# An antibody Fv against a DsrE family protein

The target was a DsrE family protein from Pseudomonadota.

Target sequence: MSKKHAFVVYSGSGETGRVFHALVHAKQALHRGDVAEVYFAAEGTFWPAALAQPDHAMHGLFDDLLRQEVIRGACENCARAFGHAESAGQVCSLISGPQESFGQIDILGLEDAGYRVWLF

Starting Fv, with heavy chain (HC) and light chain (LC) each numbered sequentially: VH: EVKLVESGGGLVKPGGSLKLSCAASGFTFNEQEMSWVRQTPEKRLEWVVSITPAGLYKYLDSVKGRFTVSRDNARNILYLQMTSLRSEDTAMYFCARENRTSSGRSIGMDVWGAGTSVTVSS VL: DVLMTQTPLSLPVSLGDQASISCRSSQTVQYSSGINKLDWFLQKPGQSPKLLIYKASNRASGVPDRFSGSGSGTDFTLKISRVEAEDLGVYYCFQSFKQPYTFGGGTKLEIK

All structures and binding outcomes here are computed predictions, and none was tested at the bench.

## CDR-H2 and target Leu110

Round 1 changed HC Ala54, which rested against target Leu110, to Val. The mutation was predicted to diminish binding, so the starting design remained the template, the running best on which each round built. Valine additionally reached target Ala113 and Tyr115, but LC Ser33 lost its backbone hydrogen bond to target Arg67, perhaps because the extra bulk nudged the antibody.

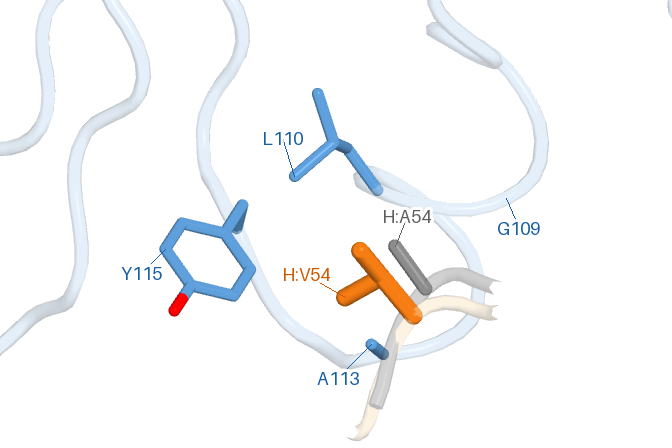
HC Ala54 to Val near target Leu110, Ala113 and Tyr115, with the old side chain gray, the new one orange and target residues blue. The close-ups each come from a single predicted structure, whose polar contacts are dashed; some don't hold up in repeat predictions, and the text doesn't count them.

Round 2 took the same HC Ala54 to Phe. This was predicted to destabilize the complex severely. No reliable binding arrangement emerged, suggesting that the ring was hard to accommodate beside target Leu110.

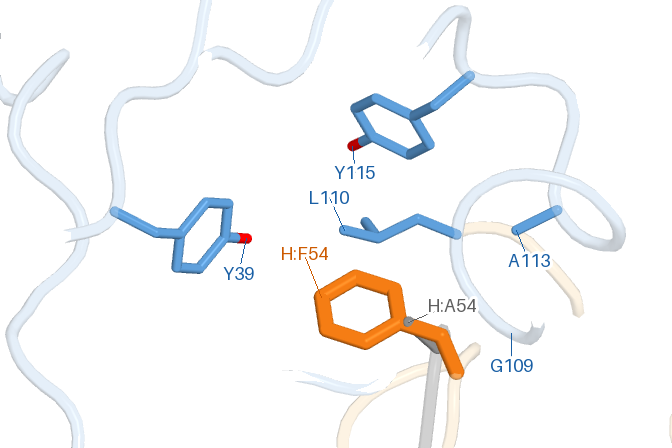
HC Ala54 to Phe near target Tyr39, Leu110 and Tyr115.

In round 3, HC Ala54 became Ile, and predicted binding diminished. Isoleucine touched target Gly109, Leu110 and Ala113, so again a wider hydrophobic contact brought no benefit. Branched side chains may fit poorly here.

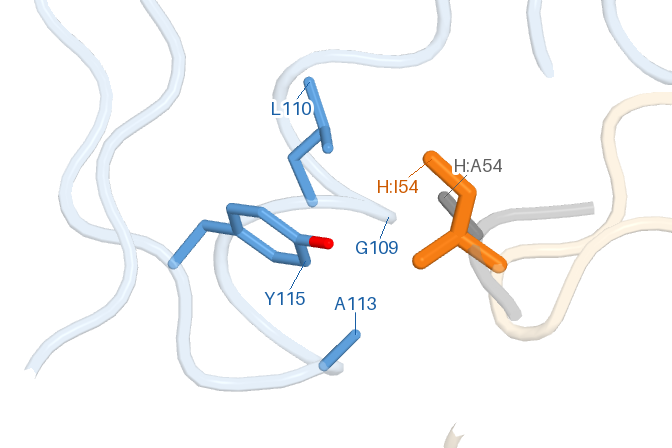
HC Ala54 to Ile near target Gly109, Leu110 and Ala113.

## CDR-L3 and the HC loops

Round 4 mutated LC Phe97, which lay against target Gln90, to His. The change was predicted to boost binding and entered the template. Histidine only grazed Gln90, so contacts did not explain the gain, although a smaller, more polar ring may suit that polar neighbor.

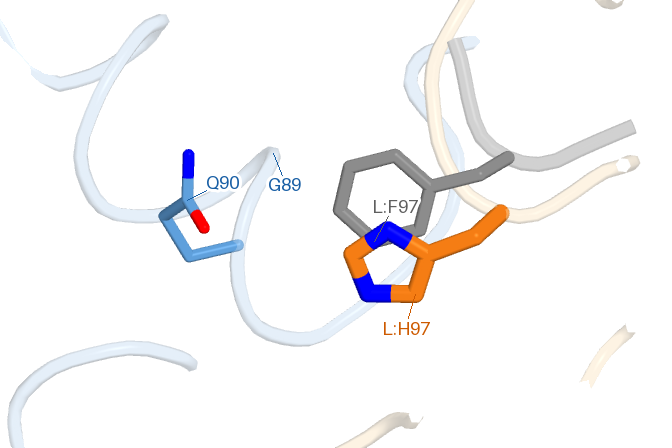
LC Phe97 to His near target Gly89 and Gln90.

Round 5 tried HC Ala54 to Asn at the contact with target Leu110. Predicted binding fell sharply. Asparagine still met Leu110, while HC Gly104 lost a backbone hydrogen bond to target Arg72. The local contacts offered no clear reason for so large a drop.

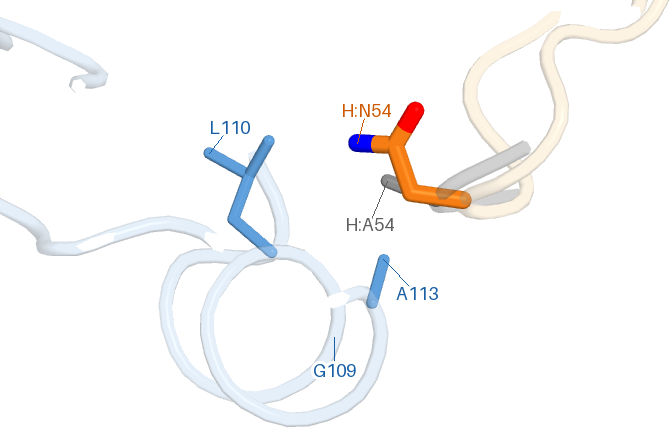
HC Ala54 to Asn near target Gly109, Leu110 and Ala113.

Round 6 combined HC Gly55 to Asn, HC Tyr57 to Met and HC Ser106 to His. Gly55 had skimmed target Ser96, Gly97 and Pro98, while Tyr57 lay along them, hydrogen bonding to the backbone of the first two. Ser106 had bonded to target Glu69 through both backbone and side chain. The set left predicted binding about level and was not kept. Asn55 and Met57 touched Pro98, and the backbone bonds to Ser96 and Glu69 survived. These main-chain links may tolerate substitution, though opposing effects could have cancelled.

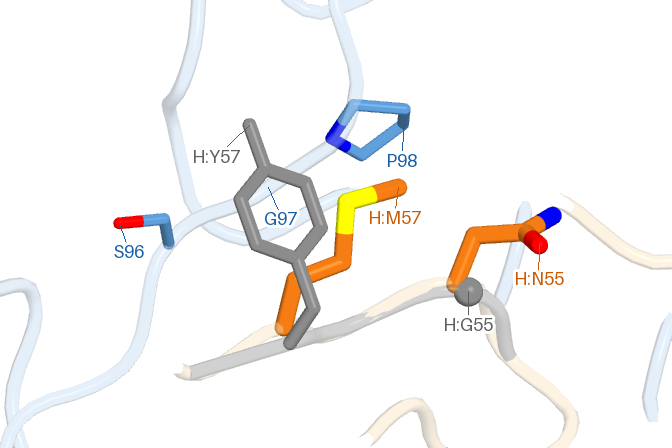
HC Tyr57 to Met and HC Gly55 to Asn along target Ser96, Gly97 and Pro98.

## CDR-L1, CDR-H3 and the target's charged patch

Round 7 changed LC Ser33 to Ala. The serine had touched target Leu66 and Arg67, with a backbone hydrogen bond to the latter. Predicted to stabilize the complex, this mutation joined the template. Alanine kept only the contact with Arg67, but new hydrogen bonds linked LC Ser32 to target Asp63 and HC Arg105 to target Gln68. Removing the hydroxyl may have let the loop settle differently against this helix.

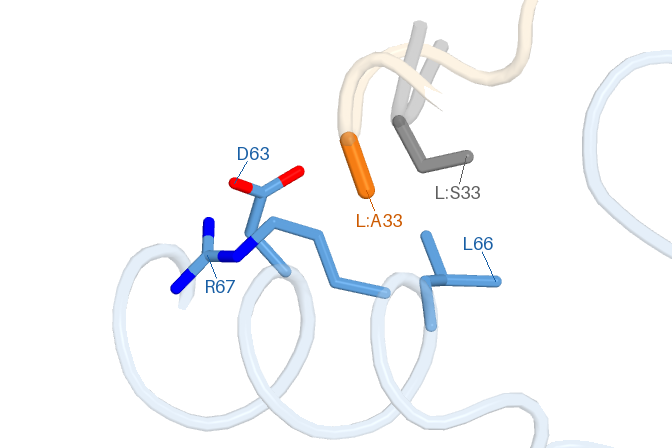
LC Ser33 to Ala beside target Asp63, Leu66 and Arg67.

Round 8 introduced HC Tyr57 to Leu, HC Arg100 to Asp and LC Ala33 to Asp. Tyr57 had gripped target Ser96 and Gly97, Arg100 had formed a salt bridge with target Glu69 while lying near target Arg72, and Ala33 had touched target Arg67. Together they were predicted to diminish binding greatly. Leu57 retained Ser96 but lost Gly97, while Asp100 sat near Glu69 and Asp33 near target Asp63. Repulsion between acids was a likely contributor, though no single mutation could be blamed.

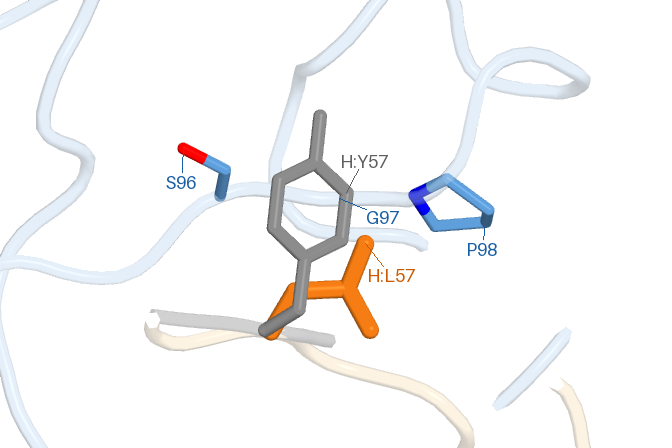
HC Tyr57 to Leu beside target Ser96, Gly97 and Pro98.

In round 9, HC Thr101, which had no lasting contact with the target, became Asp. Predicted binding hardly moved, and the template stood. The aspartate also made no steady contact, which probably made its charge harmless.

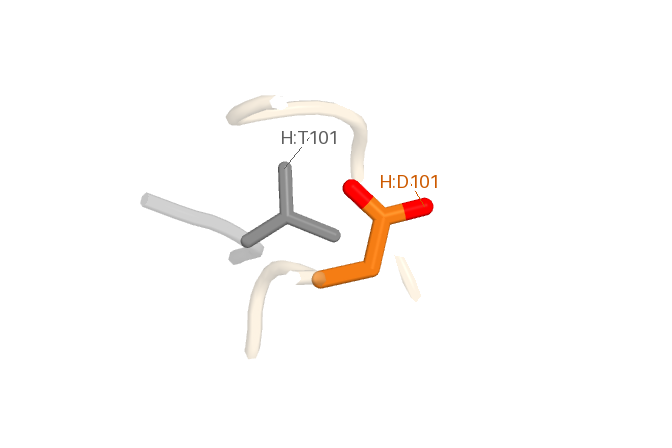
HC Thr101 to Asp, with no target residue close enough to draw.

## The HC loops from target Ile95 to Gln68

Round 10 changed HC Lys58, which leaned on target Ile95, to Arg. The complex was predicted to be about as stable, and lysine stayed. Arginine made the same contact, presumably because both offer a long aliphatic stem.

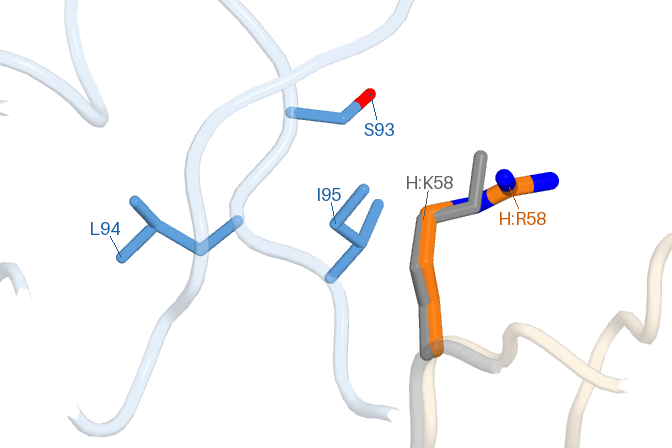
HC Lys58 to Arg near target Ser93, Leu94 and Ile95.

Round 11 made three HC mutations: Lys58 to His, Arg100 to Asp and Arg105 to Tyr. The old residues had respectively touched target Ile95, paired with target Glu69, and hydrogen bonded to target Gln68 while touching Glu69. A major destabilization was predicted, and the antibody found no dependable placement. Removing three positive charges, two near Glu69, was a plausible cause. Asp100 had also featured in round 8 but was never tested alone.

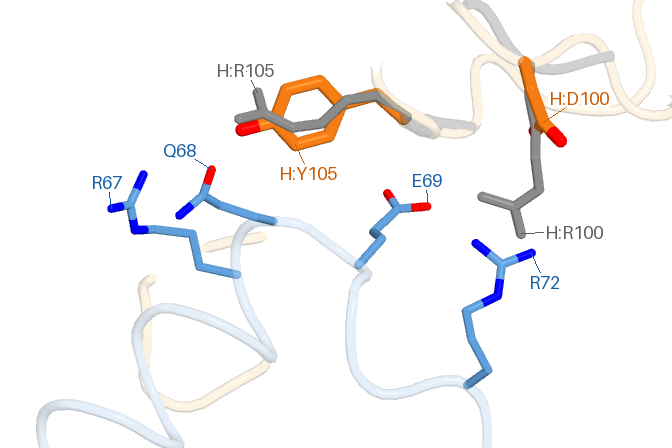
HC Arg105 to Tyr and HC Arg100 to Asp near target Gln68, Glu69 and Arg72.

Round 12 repeated HC Ala54 to Val, beside target Leu110, on the updated template. It was again predicted to diminish binding. Valine touched target Gly109 and Leu110, and the LC changes had evidently not made it a better fit.

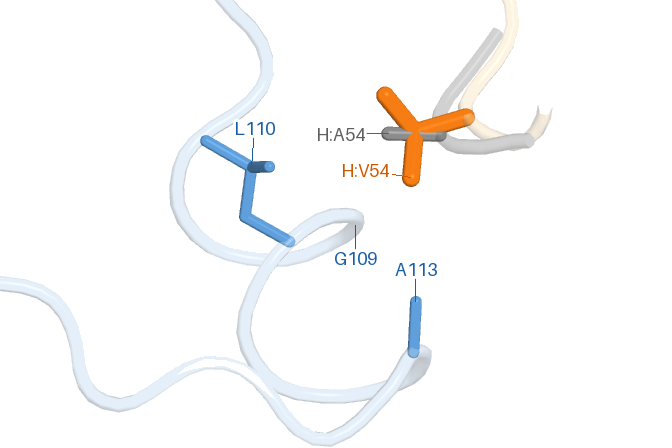
HC Ala54 to Val near target Gly109, Leu110 and Ala113.

Round 13 combined HC Leu56 to Asp, HC Lys58 to Gly and HC Ser102 to Tyr. Leu56 had nestled against target Tyr39, Ile105 and Asp106, Lys58 had touched target Ile95, and Ser102 had brushed target Val35. The trio was predicted to destabilize the complex heavily. The antibody shifted: Asp56 only skimmed Ile95 and target Ser96, Gly58 made no steady contact, and HC Tyr57 lost its hold on target Gly97. Tyr102 hydrogen bonded to target Ser2, which apparently could not offset the lost CDR-H2 packing.

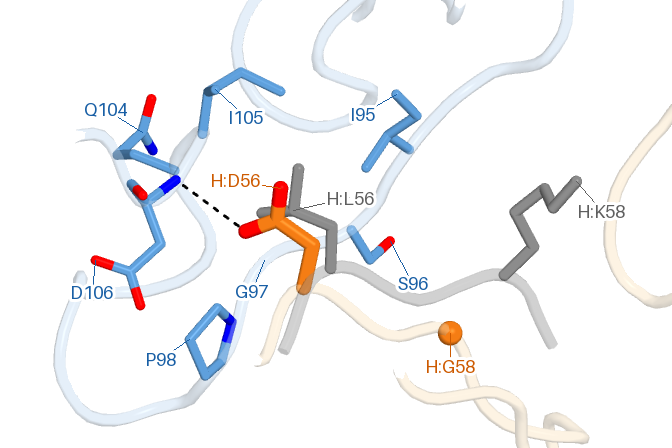
HC Leu56 to Asp and HC Lys58 to Gly near target Ile95, Ile105 and Asp106.

Round 14 took HC Arg105, which contacted target Gln68 and Glu69, to Lys. With predicted binding essentially unchanged, the template kept arginine. Lysine reproduced both contacts and the hydrogen bond to Gln68, suggesting that either long, basic residue serves.

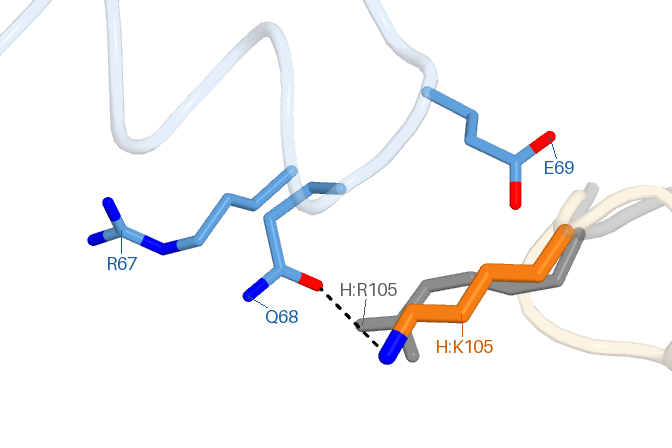
HC Arg105 to Lys beside target Arg67, Gln68 and Glu69.

## Around target Arg67, Glu69 and Arg72

Round 15 changed LC Ile35, which rested on target Arg67, to Trp. This was predicted neither to boost nor to diminish binding appreciably, and it was set aside. Tryptophan hydrogen bonded to the Arg67 backbone and touched target Glu69, but LC Lys37 lost its salt bridge to Glu69, possibly an even trade.

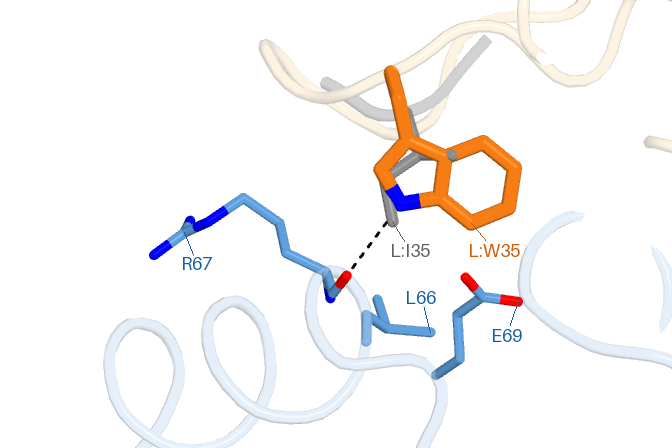
LC Ile35 to Trp near target Leu66, Arg67 and Glu69.

Round 16 brought together HC Thr52 to Asp, HC Ala54 to Asn and LC Ile35 to Leu. Thr52 had lacked a steady contact, Ala54 had touched target Leu110, and Ile35 had touched target Arg67. The combination was predicted to stabilize the complex, and all three entered the template. Asn54 and Leu35 kept those partners, while Asp52 came just within reach of target Arg72, perhaps adding a weak attraction. LC Tyr31 gained a hydrogen bond to the target Ile71 backbone, and LC Ser32 and His97 met target Leu66 and Val91, respectively, although the Ser32 bond to target Asp63 was lost. No mutation could be credited alone, and the contrast with round 5 suggested that the effect of Asn54 depended on the surrounding sequence.

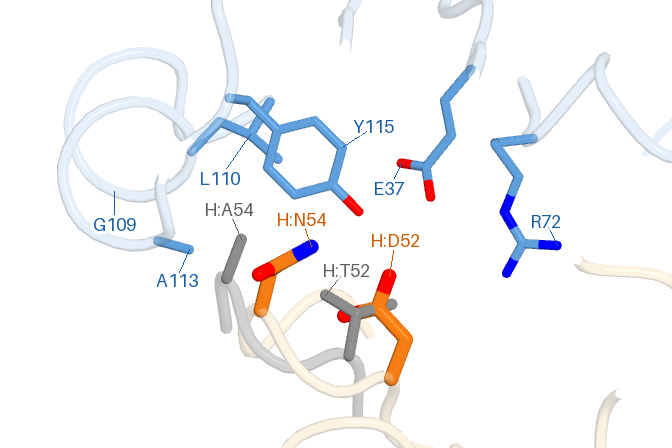
HC Ala54 to Asn and HC Thr52 to Asp near target Glu37, Arg72 and Leu110.

Round 17 mutated HC Ser106, doubly hydrogen bonded to target Glu69, to Arg. Predicted binding dropped steeply, and serine was retained. Arginine kept only the backbone bond and formed no salt bridge, while LC Tyr31 and Ser32 rearranged their contacts. Histidine had lost the same side-chain bond in round 6 without a net penalty, so arginine's length or charge may have mattered more than the missing bond.

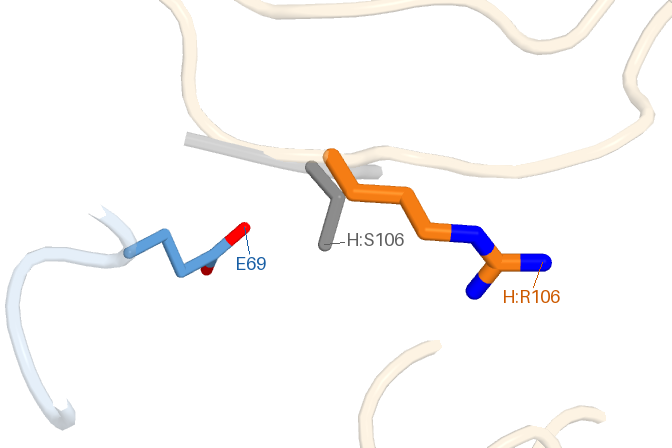
HC Ser106 to Arg beside target Glu69.

## The whole interface

The best design came from round 16 and was predicted to bind far better than the start, with a confidently modelled interface. It carried HC Thr52 to Asp, HC Ala54 to Asn, LC Ser33 to Ala, LC Ile35 to Leu and LC Phe97 to His.

Final sequence: VH: EVKLVESGGGLVKPGGSLKLSCAASGFTFNEQEMSWVRQTPEKRLEWVVSIDPNGLYKYLDSVKGRFTVSRDNARNILYLQMTSLRSEDTAMYFCARENRTSSGRSIGMDVWGAGTSVTVSS VL: DVLMTQTPLSLPVSLGDQASISCRSSQTVQYSAGLNKLDWFLQKPGQSPKLLIYKASNRASGVPDRFSGSGSGTDFTLKISRVEAEDLGVYYCFQSHKQPYTFGGGTKLEIK

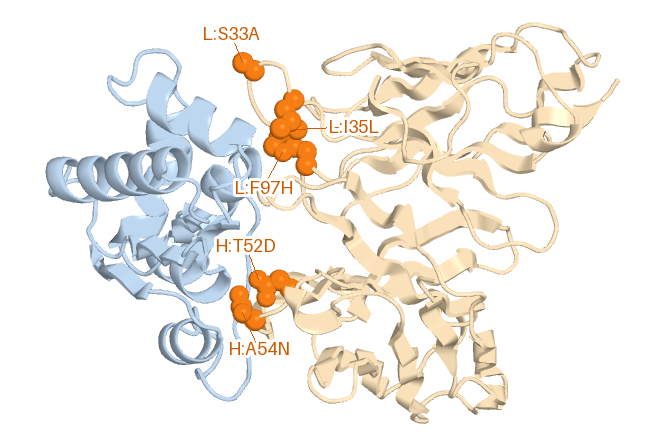
The final complex, with the target pale blue, the binder pale orange and side chains that differ from the start as orange spheres.

The predictions favored a CDR-H2 with hydrophobic HC Leu56 against target Tyr39, HC Tyr57 bonded to the backbone of target Ser96 and Gly97, and a long Lys or Arg at HC 58 over target Ile95. Around target Glu69, they favored a small hydrogen-bonding HC Ser106, a salt bridge from LC Lys55, and basic residues at HC 100 and 105. Along the target helix bearing Arg67, small LC Ala33 was preferred, with a hydrophobic residue at LC 35. Near target Gln90 and Val91, His outperformed Phe at LC 97.

The models argued against Val, Ile or Phe at HC 54, where Asn was favored only alongside HC Asp52 and LC Leu35. They also disfavored Arg at HC 106, and combinations that stripped the CDR-H2 packing or placed acids near target Asp63 and Glu69.